Antibody Changes Against a SnoaL-like Protein

The target is a SnoaL-like domain-containing protein from Cyclobacterium.

Target sequence: MKKLFTTAILALSILMIYCNDSVKPKNTANEVLDLFVSSVNDKNLDSLNAVFSSKAKIYEQGSVDDSWEHYRDGHLGKEIEEMQEMTFSVEVAESLVNKEMALLQGNYLIKGEMQGQQINSAGLVTLSMQVEEDMRKIVHLQFSRGCK

Starting antibody Fv, numbered sequentially along each chain: VH: DVQLQESGPSLVKPSQTLSLTCSVTGDSMSSGSWSWIRKFPGNRLEYMGFVTASGLALYNPSLKSRISITRDTSKNQYYLDLNSVTTEDTATYYCANGNLIYWGQGTLVTVSA VL: DIVLTQSPATLSVTPGNSVSLSCRASQSVGDSLHWYQQKSHESPRLLIKYATKLLSGIPSRFSGSGSGTDFTLSINSVETEDFGMYFCQQGSLSHYTFGGGTKLEIK

Predicted complex (target, then binder):
């Protein structure tokens, strides 16, 4: 009898804690993706700061940047500065979304010109998002250039 | 090269809706984002908000209840609607691209009875 | 809101002399601070992005420095074409704000 009551009280406490930890984000996963894509096309690092978690990990062709700041100030910032006539797009093939997490998988295409050479790169992209405070942010980004 | 041009009325009465058009030439609005900024008498600049090519709009919180920014990519145009204007909305209105490098020439809108 | 305070409000200078314009943020903006010039009857012109990065086509006499809360735009050997308004702008996504401006005028 006492063990049954203690178990029920703990179960209710766990349920109460779980309900209190549920945070509904102010933005949607699609809005985060839209802002990410539009910000790359604008070469706007300010708006990218808003969509990325500071702890984001970015994987590209076997390399990893273990923070958004490292990715922004290194690889991404350099490419944005150097690429002319740039267009970037993402087509989502699959998504899994709930209140805490989002996973978007699809294809990317980037076109432009760098140092007089035409760039036409396509491949696979994965984005994972978590809620920080009341906003969804990108916590994981991975690009894989197409095999050919 | 990219050029932006504002158009719309130069005089609007209080309580009406201020409606402006930005026409974009030399680039397609099929990507990126597109902004509105205004400059009040006395040289104070205010960022109003933007719309993305896909139609997502984000606004200055001070304007959120009154502002709408929309686009028509087939016309290569985007629009500002500001509802319930007062004389305090008298300003020069600019359209600009997402990274604020290319600006229109600006259009003065006076709100007066 | 992040308030940007520009000083001085007006700066009188003889062409050929160098000047510095100040922008102070009410809280840290990292390096997300941009400088614009606006001459009479013209649209704003971006000069410097991300505190220090000079845009292509802007004369090298312009330079920017600072991070966090304190930023400076410097003009080495001011030319007559440089007179006008200068604005700083911070790049927080949903809340971009501009400073009140510094008027650079001939002494």
């Amino acid at each position: 009898m006492k063990k049954l009551f203690t178990t029920a009280i703990l179960a209710l406490s766990i349920l109460m804690i779980y309900c209190n930890d549920s945070v509904k984000p102010k933005n949607t996963a699609n809005e985060v993706l839209d802002l990410f894509v539009s910000s790359v096309n604008d070469k706007n690092l300010d708006s990218l700061n808003a969509v990325f978690s500071s702890k984001a990990k970015i994987y590209e062709q076997g390399s990893v940047d273990d923070s958004w700041e490292h990715y922004r100030d290194g690889h991404l910032g350099k490419e944005i500065e150097e690429m002319q006539e740039m267009t970037f797009s993402v087509e989502v093939a699959e998504s899994l979304v709930n209140k805490e997490m989002a996973l978007l998988q699809g294809n990317y295409l980037i076109k432009g010109e760098m140092q007089g050479q035409q760039i036409n790169s396509a491949g696979l992209v994965t984005l994972s998002m978590q809620v920080e405070e009341d906003m969804r942010k990108i916590v994981h980004l991975q690009f894989s250039r197409g095999c050919k | 090269d990219v050029q932006l041009q504002e158009s719309g009325p130069s005089l609007v009465k209080p309580s009406q809706t201020l409606s402006l058009t930005c026409s974009v030439t030399g680039d397609s609005m099929s990507s990126g984002s597109w902004s509105w900024i205004r400059k009040f008498p006395g040289n104070r600049l205010e960022y109003m908000g933007f719309v993305t090519a896909s139609g997502l709009a984000l606004y200055n919180p001070s304007l959120k209840s009154r502002i709408s920014i929309t686009r028509d990519t087939s016309k290569n145009q985007y629009y500002l609607d500001l509802n319930s204007v007062t004389t305090e909305d008298t300003a020069t209105y600019y359209c600009a691209n997402g990274n604020l490098i290319y600006w229109g020439q600006g259009t003065l809108v006076t709100v007066s009875a | 809101d992040i308030v940007l305070t520009q000083s001085p409000a007006t700066l009188s200078v003889t062409p050929g002399n160098s000047v510095s314009l100040s922008c102070r943020a009410s809280q840290s903006v990292g390096d997300s601070l941009h400088w614009y010039q606006q001459k009479s009857h013209e649209s704003p012109r971006l000069l410097i992005k991300y505190a220090t990065k000079l845009l292509s086509g802007i004369p090298s006499r312009f330079s920017g420095s600072g991070s966090g809360t304190d930023f400076t735009l410097s003009i080495n050997s001011v030319e007559t074409e440089d007179f006008g308004m200068y604005f700083c702008q911070q790049g927080s996504l949903s809340h971009y704000t501009f400073g009140g401006g510094t008027k650079l005028e001939i002494k």

Every structure and binding outcome here comes from computation rather than experiment.

1. Light-chain tyrosine 50 changes to aspartate, leucine 93 to glutamate and tyrosine 96 to glutamate. Tyr50 lies against target Leu45 and Asp46, hydrogen-bonding to the Leu45 backbone; Tyr96 bonds to target Asn44; Leu93 has no stable contact. True or false: the variant and its parent, the best design so far, bind about equally? Prediction: False; the variant binds far worse. No reliable binding arrangement emerges. Added negative charge probably suits this aspartate-rich surface poorly, though no single change can be blamed.

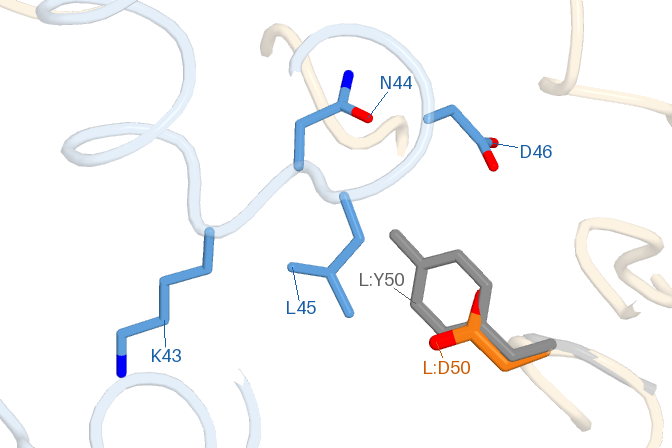
Light-chain tyrosine 50 to aspartate, overlaid on the parent's pose near target Lys43 to Asp46, with the old side chain gray, the new orange and the target blue. Each close-up shows one of several predicted models, with close polar atoms joined by dashes; the text goes by what most predictions agree on, which may be fewer bonds.

2. Heavy-chain Gly98, in CDR-H3, hydrogen-bonds through its backbone to target Asn44. Does glycine 98 to serine damage the interface? Prediction: Yes, binding likely suffers greatly. Serine keeps that bond and adds others to target Asp42 and Asn44, so the contacts do not explain the loss. The loop may need glycine's flexibility.

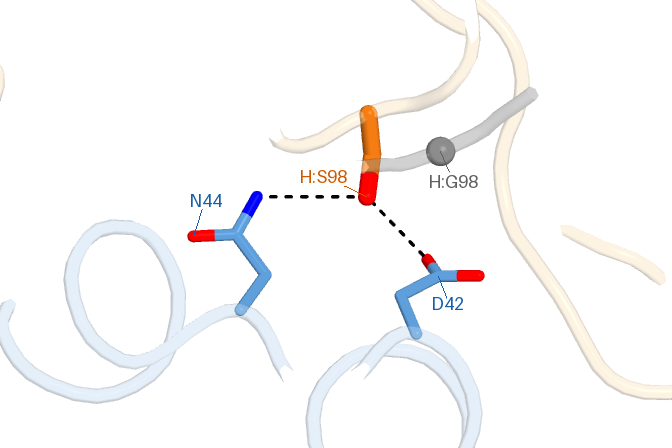
Heavy-chain glycine 98 to serine, with target Asp42 and Asn44.

3. Light-chain Ser92, in CDR-L3, has no lasting target contact. Is serine 92 to asparagine affinity-enhancing, affinity-reducing or neutral? Prediction: Affinity-enhancing, and the variant becomes the parent. Asparagine makes no lasting contact either, so the benefit may be indirect.

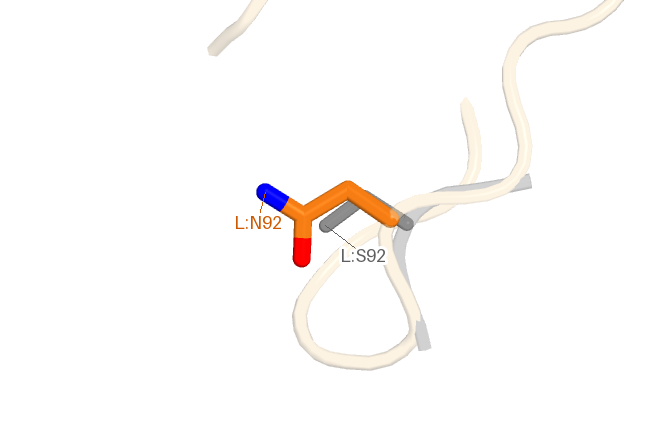
Light-chain serine 92 to asparagine, with no target residue close enough to draw.

4. Heavy-chain serine 31 changes to isoleucine, heavy-chain serine 54 to glycine and light-chain serine 94 to asparagine. Ser31 rests on target Asn41, Ser54 hydrogen-bonds to target Asp34, and Ser94 has no stable contact. True or false: variant and parent bind about equally? Prediction: False; the variant binds better, and all three changes carry forward. Ile31 reaches target Thr87 as well as Asn41, Gly54 only grazes Asp34, and Asn94 stays uninvolved. Isoleucine's larger nonpolar surface may help, but its share cannot be isolated.

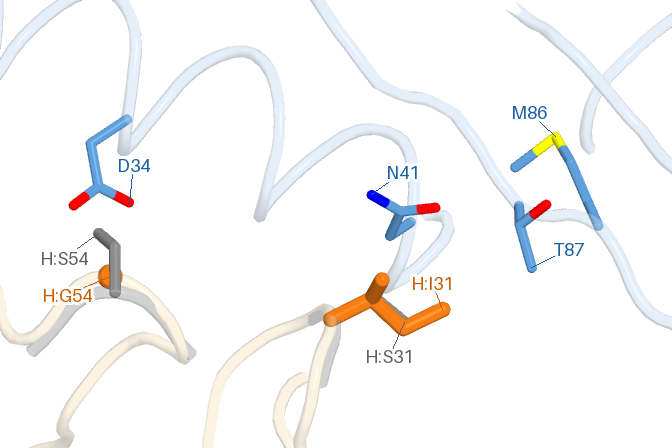
Heavy-chain serine 31 to isoleucine and serine 54 to glycine, with target Asp34, Asn41, Met86 and Thr87.

5. Light-chain Thr52, in CDR-L2, does not consistently touch the target. Does threonine 52 to serine harm the interface? Prediction: No, binding likely holds, and the parent stays. Serine makes no consistent contact either, so the missing methyl group probably matters little.

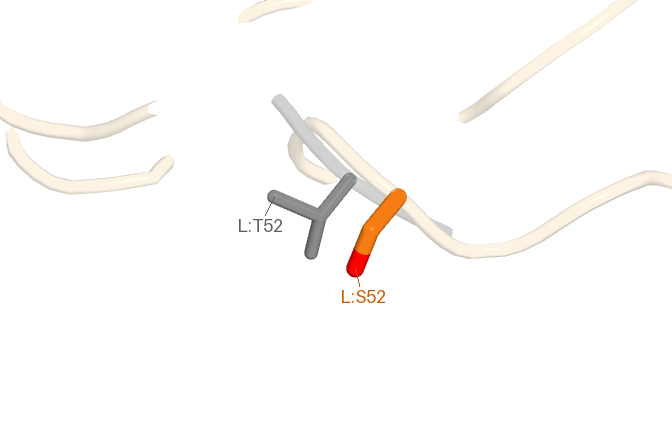
Light-chain threonine 52 to serine, with no target residue within drawing range.

6. Heavy-chain leucine 56 changes to arginine, light-chain leucine 93 to serine and light-chain tyrosine 96 to glutamine. In the parent, these respectively touch target Glu31, touch Ser47 and hydrogen-bond to Asn44. Is the variant affinity-enhancing, affinity-reducing or neutral? Prediction: Strongly affinity-reducing. Arg56 forms a salt bridge with Glu31, but both light-chain positions lose contact. Their loss may outweigh the charge pair, though the effects cannot be separated.

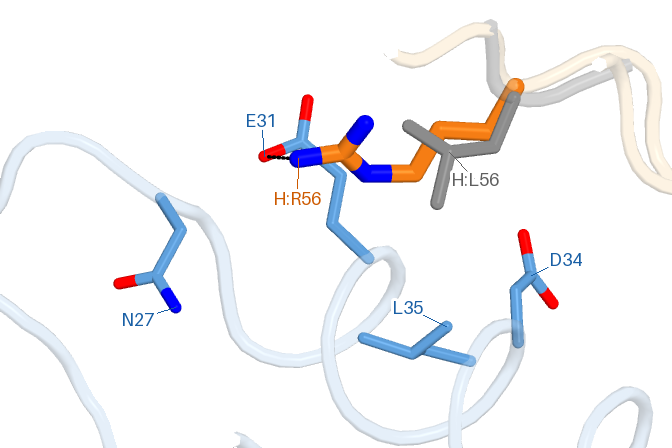
Heavy-chain leucine 56 to arginine, with target Asn27, Glu31, Asp34 and Leu35.

7. Light-chain Tyr50, in CDR-L2, lies against target Leu45 and hydrogen-bonds to its backbone. True or false: tyrosine 50 to isoleucine leaves binding about the same? Prediction: False; the variant binds far worse. Isoleucine merely brushes target Asp46. It likely lacks both the ring's reach and the hydroxyl needed for the backbone bond.

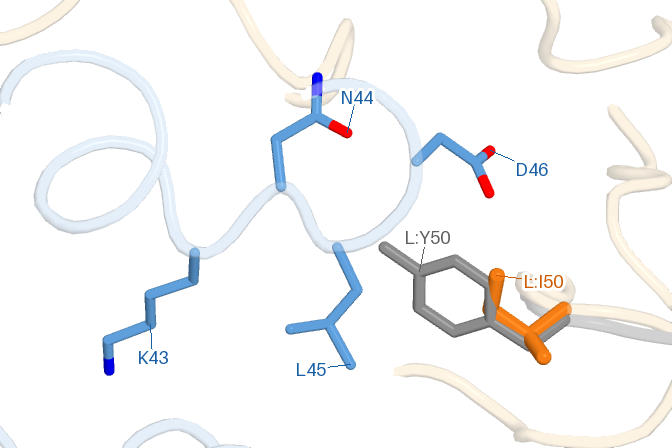
Light-chain tyrosine 50 to isoleucine, with target Lys43, Asn44, Leu45 and Asp46.

8. Light-chain His95, in CDR-L3, has no persistent target contact. Does histidine 95 to arginine damage the interface? Prediction: No, it likely benefits binding, and the variant becomes the parent. Arg95 has no persistent contact either, but heavy-chain Leu58 now meets target Leu35, and light-chain Tyr50 and Asn92 meet target Asp46. Arginine may reposition the loop or attract the acidic surface from a distance.

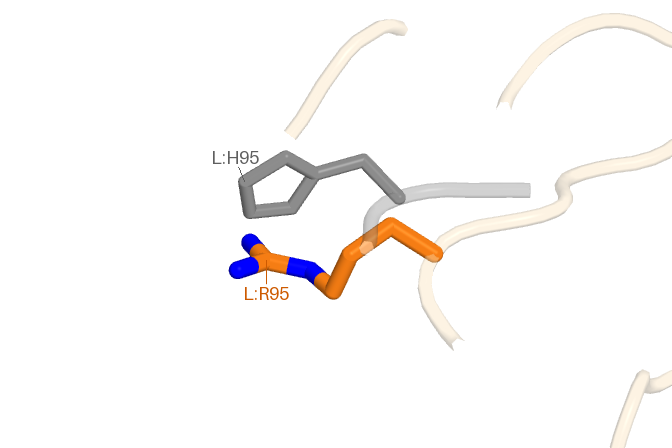
Light-chain histidine 95 to arginine, with no target residue near enough to show.

9. Light-chain Tyr50 now covers target Leu45 and Asp46, hydrogen-bonding to the Asp46 backbone. Is tyrosine 50 to tryptophan affinity-enhancing, affinity-reducing or neutral? Prediction: Affinity-reducing. Tryptophan covers the same residues but loses the bond, and neighboring contacts shift. Together with isoleucine's larger loss, this suggests that both ring and hydroxyl matter.

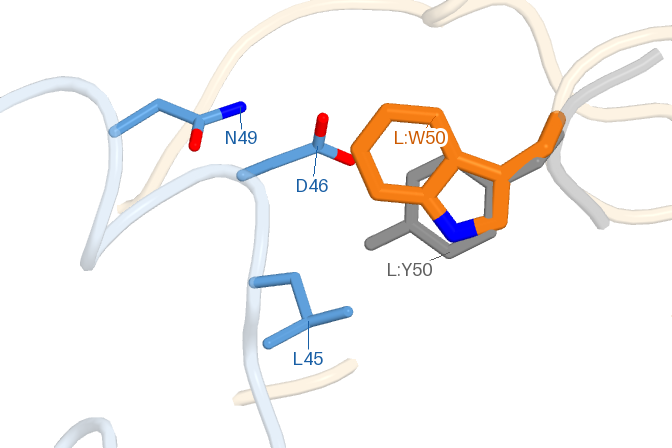
Light-chain tyrosine 50 to tryptophan, with target Leu45, Asp46 and Asn49.

10. Heavy-chain glycine 55 changes to tyrosine, heavy-chain leucine 56 to asparagine and light-chain leucine 93 to tyrosine. On the target, Gly55 skims Asp34, Leu56 covers Glu31, Asp34 and Leu35, and Leu93 contacts Leu35, Ser47 and Ala50, with a backbone bond to Ser47. True or false: variant and parent bind about equally? Prediction: False; the variant binds worse. Tyr55 finds no stable partner, Asn56 hydrogen-bonds to Asp34, and Tyr93 only grazes Ala50. Lost nonpolar contact around Leu35 is a plausible cause.

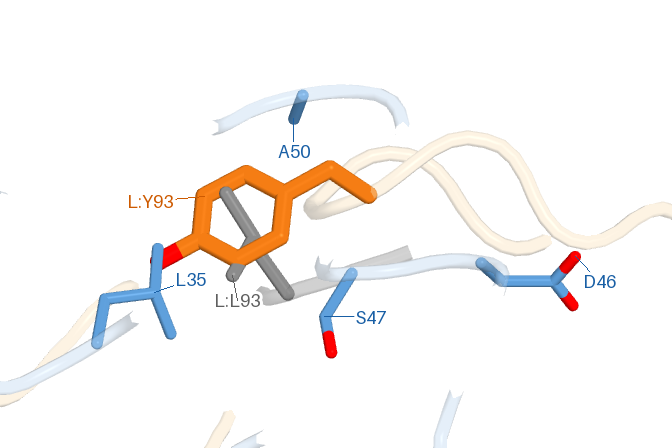
Light-chain leucine 93 to tyrosine, with target Leu35, Asp46, Ser47 and Ala50.

11. Heavy-chain Thr52, in CDR-H2, sits against target Asp34 and Ser38 and hydrogen-bonds to Asp34. Does threonine 52 to phenylalanine hurt the interface? Prediction: Yes, binding likely suffers severely. The complex has no dependable modelled arrangement. The ring cannot supply the bond and probably crowds the target helix.

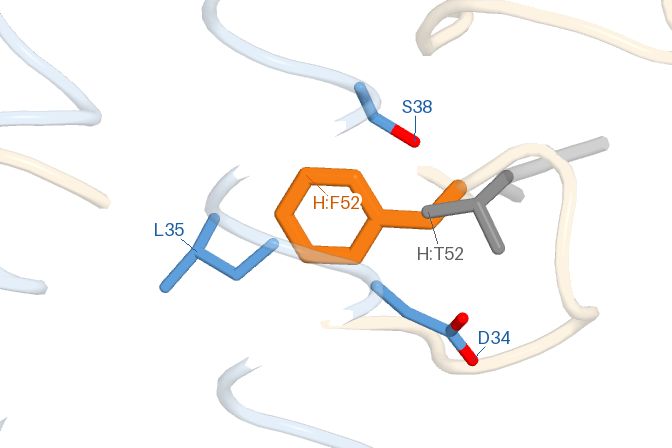
Heavy-chain threonine 52 to phenylalanine, with target Asp34, Leu35 and Ser38.

12. Light-chain Tyr96, in CDR-L3, hydrogen-bonds to target Asn44. Is tyrosine 96 to leucine affinity-enhancing, affinity-reducing or neutral? Prediction: Neutral, and the parent stays. That bond disappears, as does light-chain Leu93's backbone bond to target Ser47. Both appear dispensable, so losing the Asn44 bond alone is unlikely to explain steps 1 and 6.

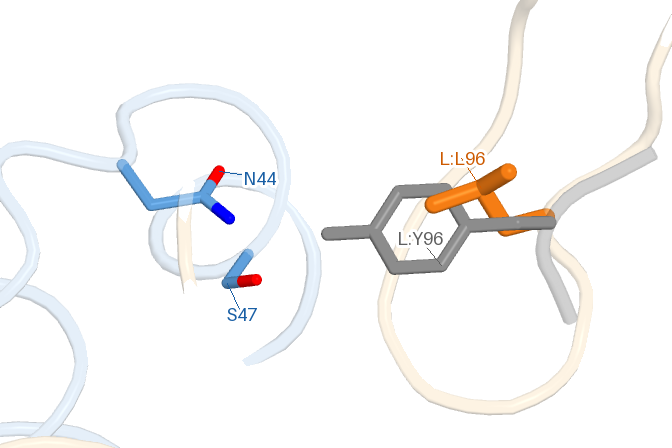
Light-chain tyrosine 96 to leucine, with target Asn44 and Ser47.

13. Heavy-chain Ser33, in CDR-H1, hydrogen-bonds to target Asp42 through side chain and backbone. True or false: serine 33 to asparagine leaves binding about the same? Prediction: False; the variant binds far worse. Asparagine still bonds to Asp42 and adds target Ser38 and Ser39, but heavy-chain Ile31 loses target Thr87, while heavy-chain Thr52 and Leu56 loosen from target Asp34. The extra bulk may displace its neighbors.

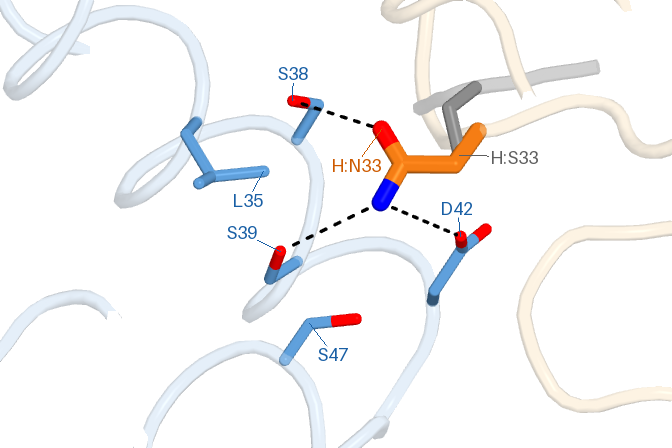
Heavy-chain serine 33 to asparagine, with target Leu35, Ser38, Ser39, Asp42 and Ser47.

14. Heavy-chain Phe50, in CDR-H2, presses against target Leu35. Does phenylalanine 50 to isoleucine damage the interface? Prediction: Yes, binding likely suffers. Isoleucine loses that contact, and heavy-chain packing against target Asp34 and Thr87 recedes. Though nonpolar, it seems too short to reach Leu35.

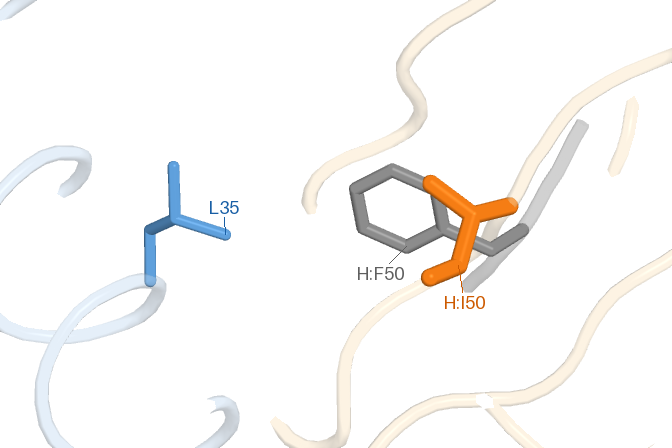
Heavy-chain phenylalanine 50 to isoleucine, with target Leu35.

15. Heavy-chain Gly98 still makes its backbone bond to target Asn44. Is glycine 98 to glutamine affinity-enhancing, affinity-reducing or neutral? Prediction: Affinity-reducing. A side-chain bond to Asn44 replaces the backbone one, and heavy-chain Thr52 and Leu56 lose packing on the target helix. Since the smaller serine fares poorly too, glycine's backbone freedom may matter more than size alone.

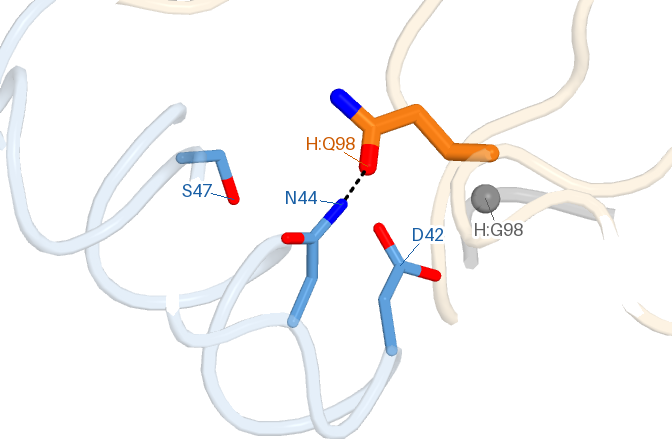
Heavy-chain glycine 98 to glutamine, with target Asp42, Asn44 and Ser47.

The best design is the step 8 variant, predicted to bind far better than the start. It carries heavy-chain Ile31 and Gly54 with light-chain Asn92, Asn94 and Arg95.

Final sequence: VH: DVQLQESGPSLVKPSQTLSLTCSVTGDSMSIGSWSWIRKFPGNRLEYMGFVTAGGLALYNPSLKSRISITRDTSKNQYYLDLNSVTTEDTATYYCANGNLIYWGQGTLVTVSA VL: DIVLTQSPATLSVTPGNSVSLSCRASQSVGDSLHWYQQKSHESPRLLIKYATKLLSGIPSRFSGSGSGTDFTLSINSVETEDFGMYFCQQGNLNRYTFGGGTKLEIK

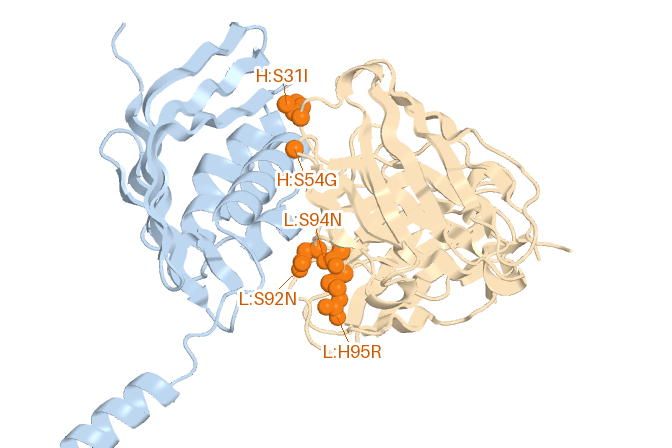
The final complex, with the target pale blue, the binder pale orange and side chains differing from the start as orange spheres.

The predictions favor nonpolar cover for target Leu35, from heavy-chain Phe50, Leu56 and Leu58 and light-chain Leu93, although only Phe50 is tested alone. They favor small hydroxyl-bearing residues, heavy-chain Thr52 and Ser33, opposite target Asp34 and Asp42, and heavy-chain Gly98 beside target Asn44. Target Leu45 and Asp46 are best served by the ring and hydroxyl of light-chain Tyr50, while light-chain position 96 tolerates leucine.

Predicted gains come from the interface's margins: light-chain Asn92, light-chain Arg95 and the combination containing heavy-chain Ile31. The predictions argue against clustering acidic residues on the light chain, enlarging the small central heavy-chain residues, or trading a close fit for extra hydrogen bonds.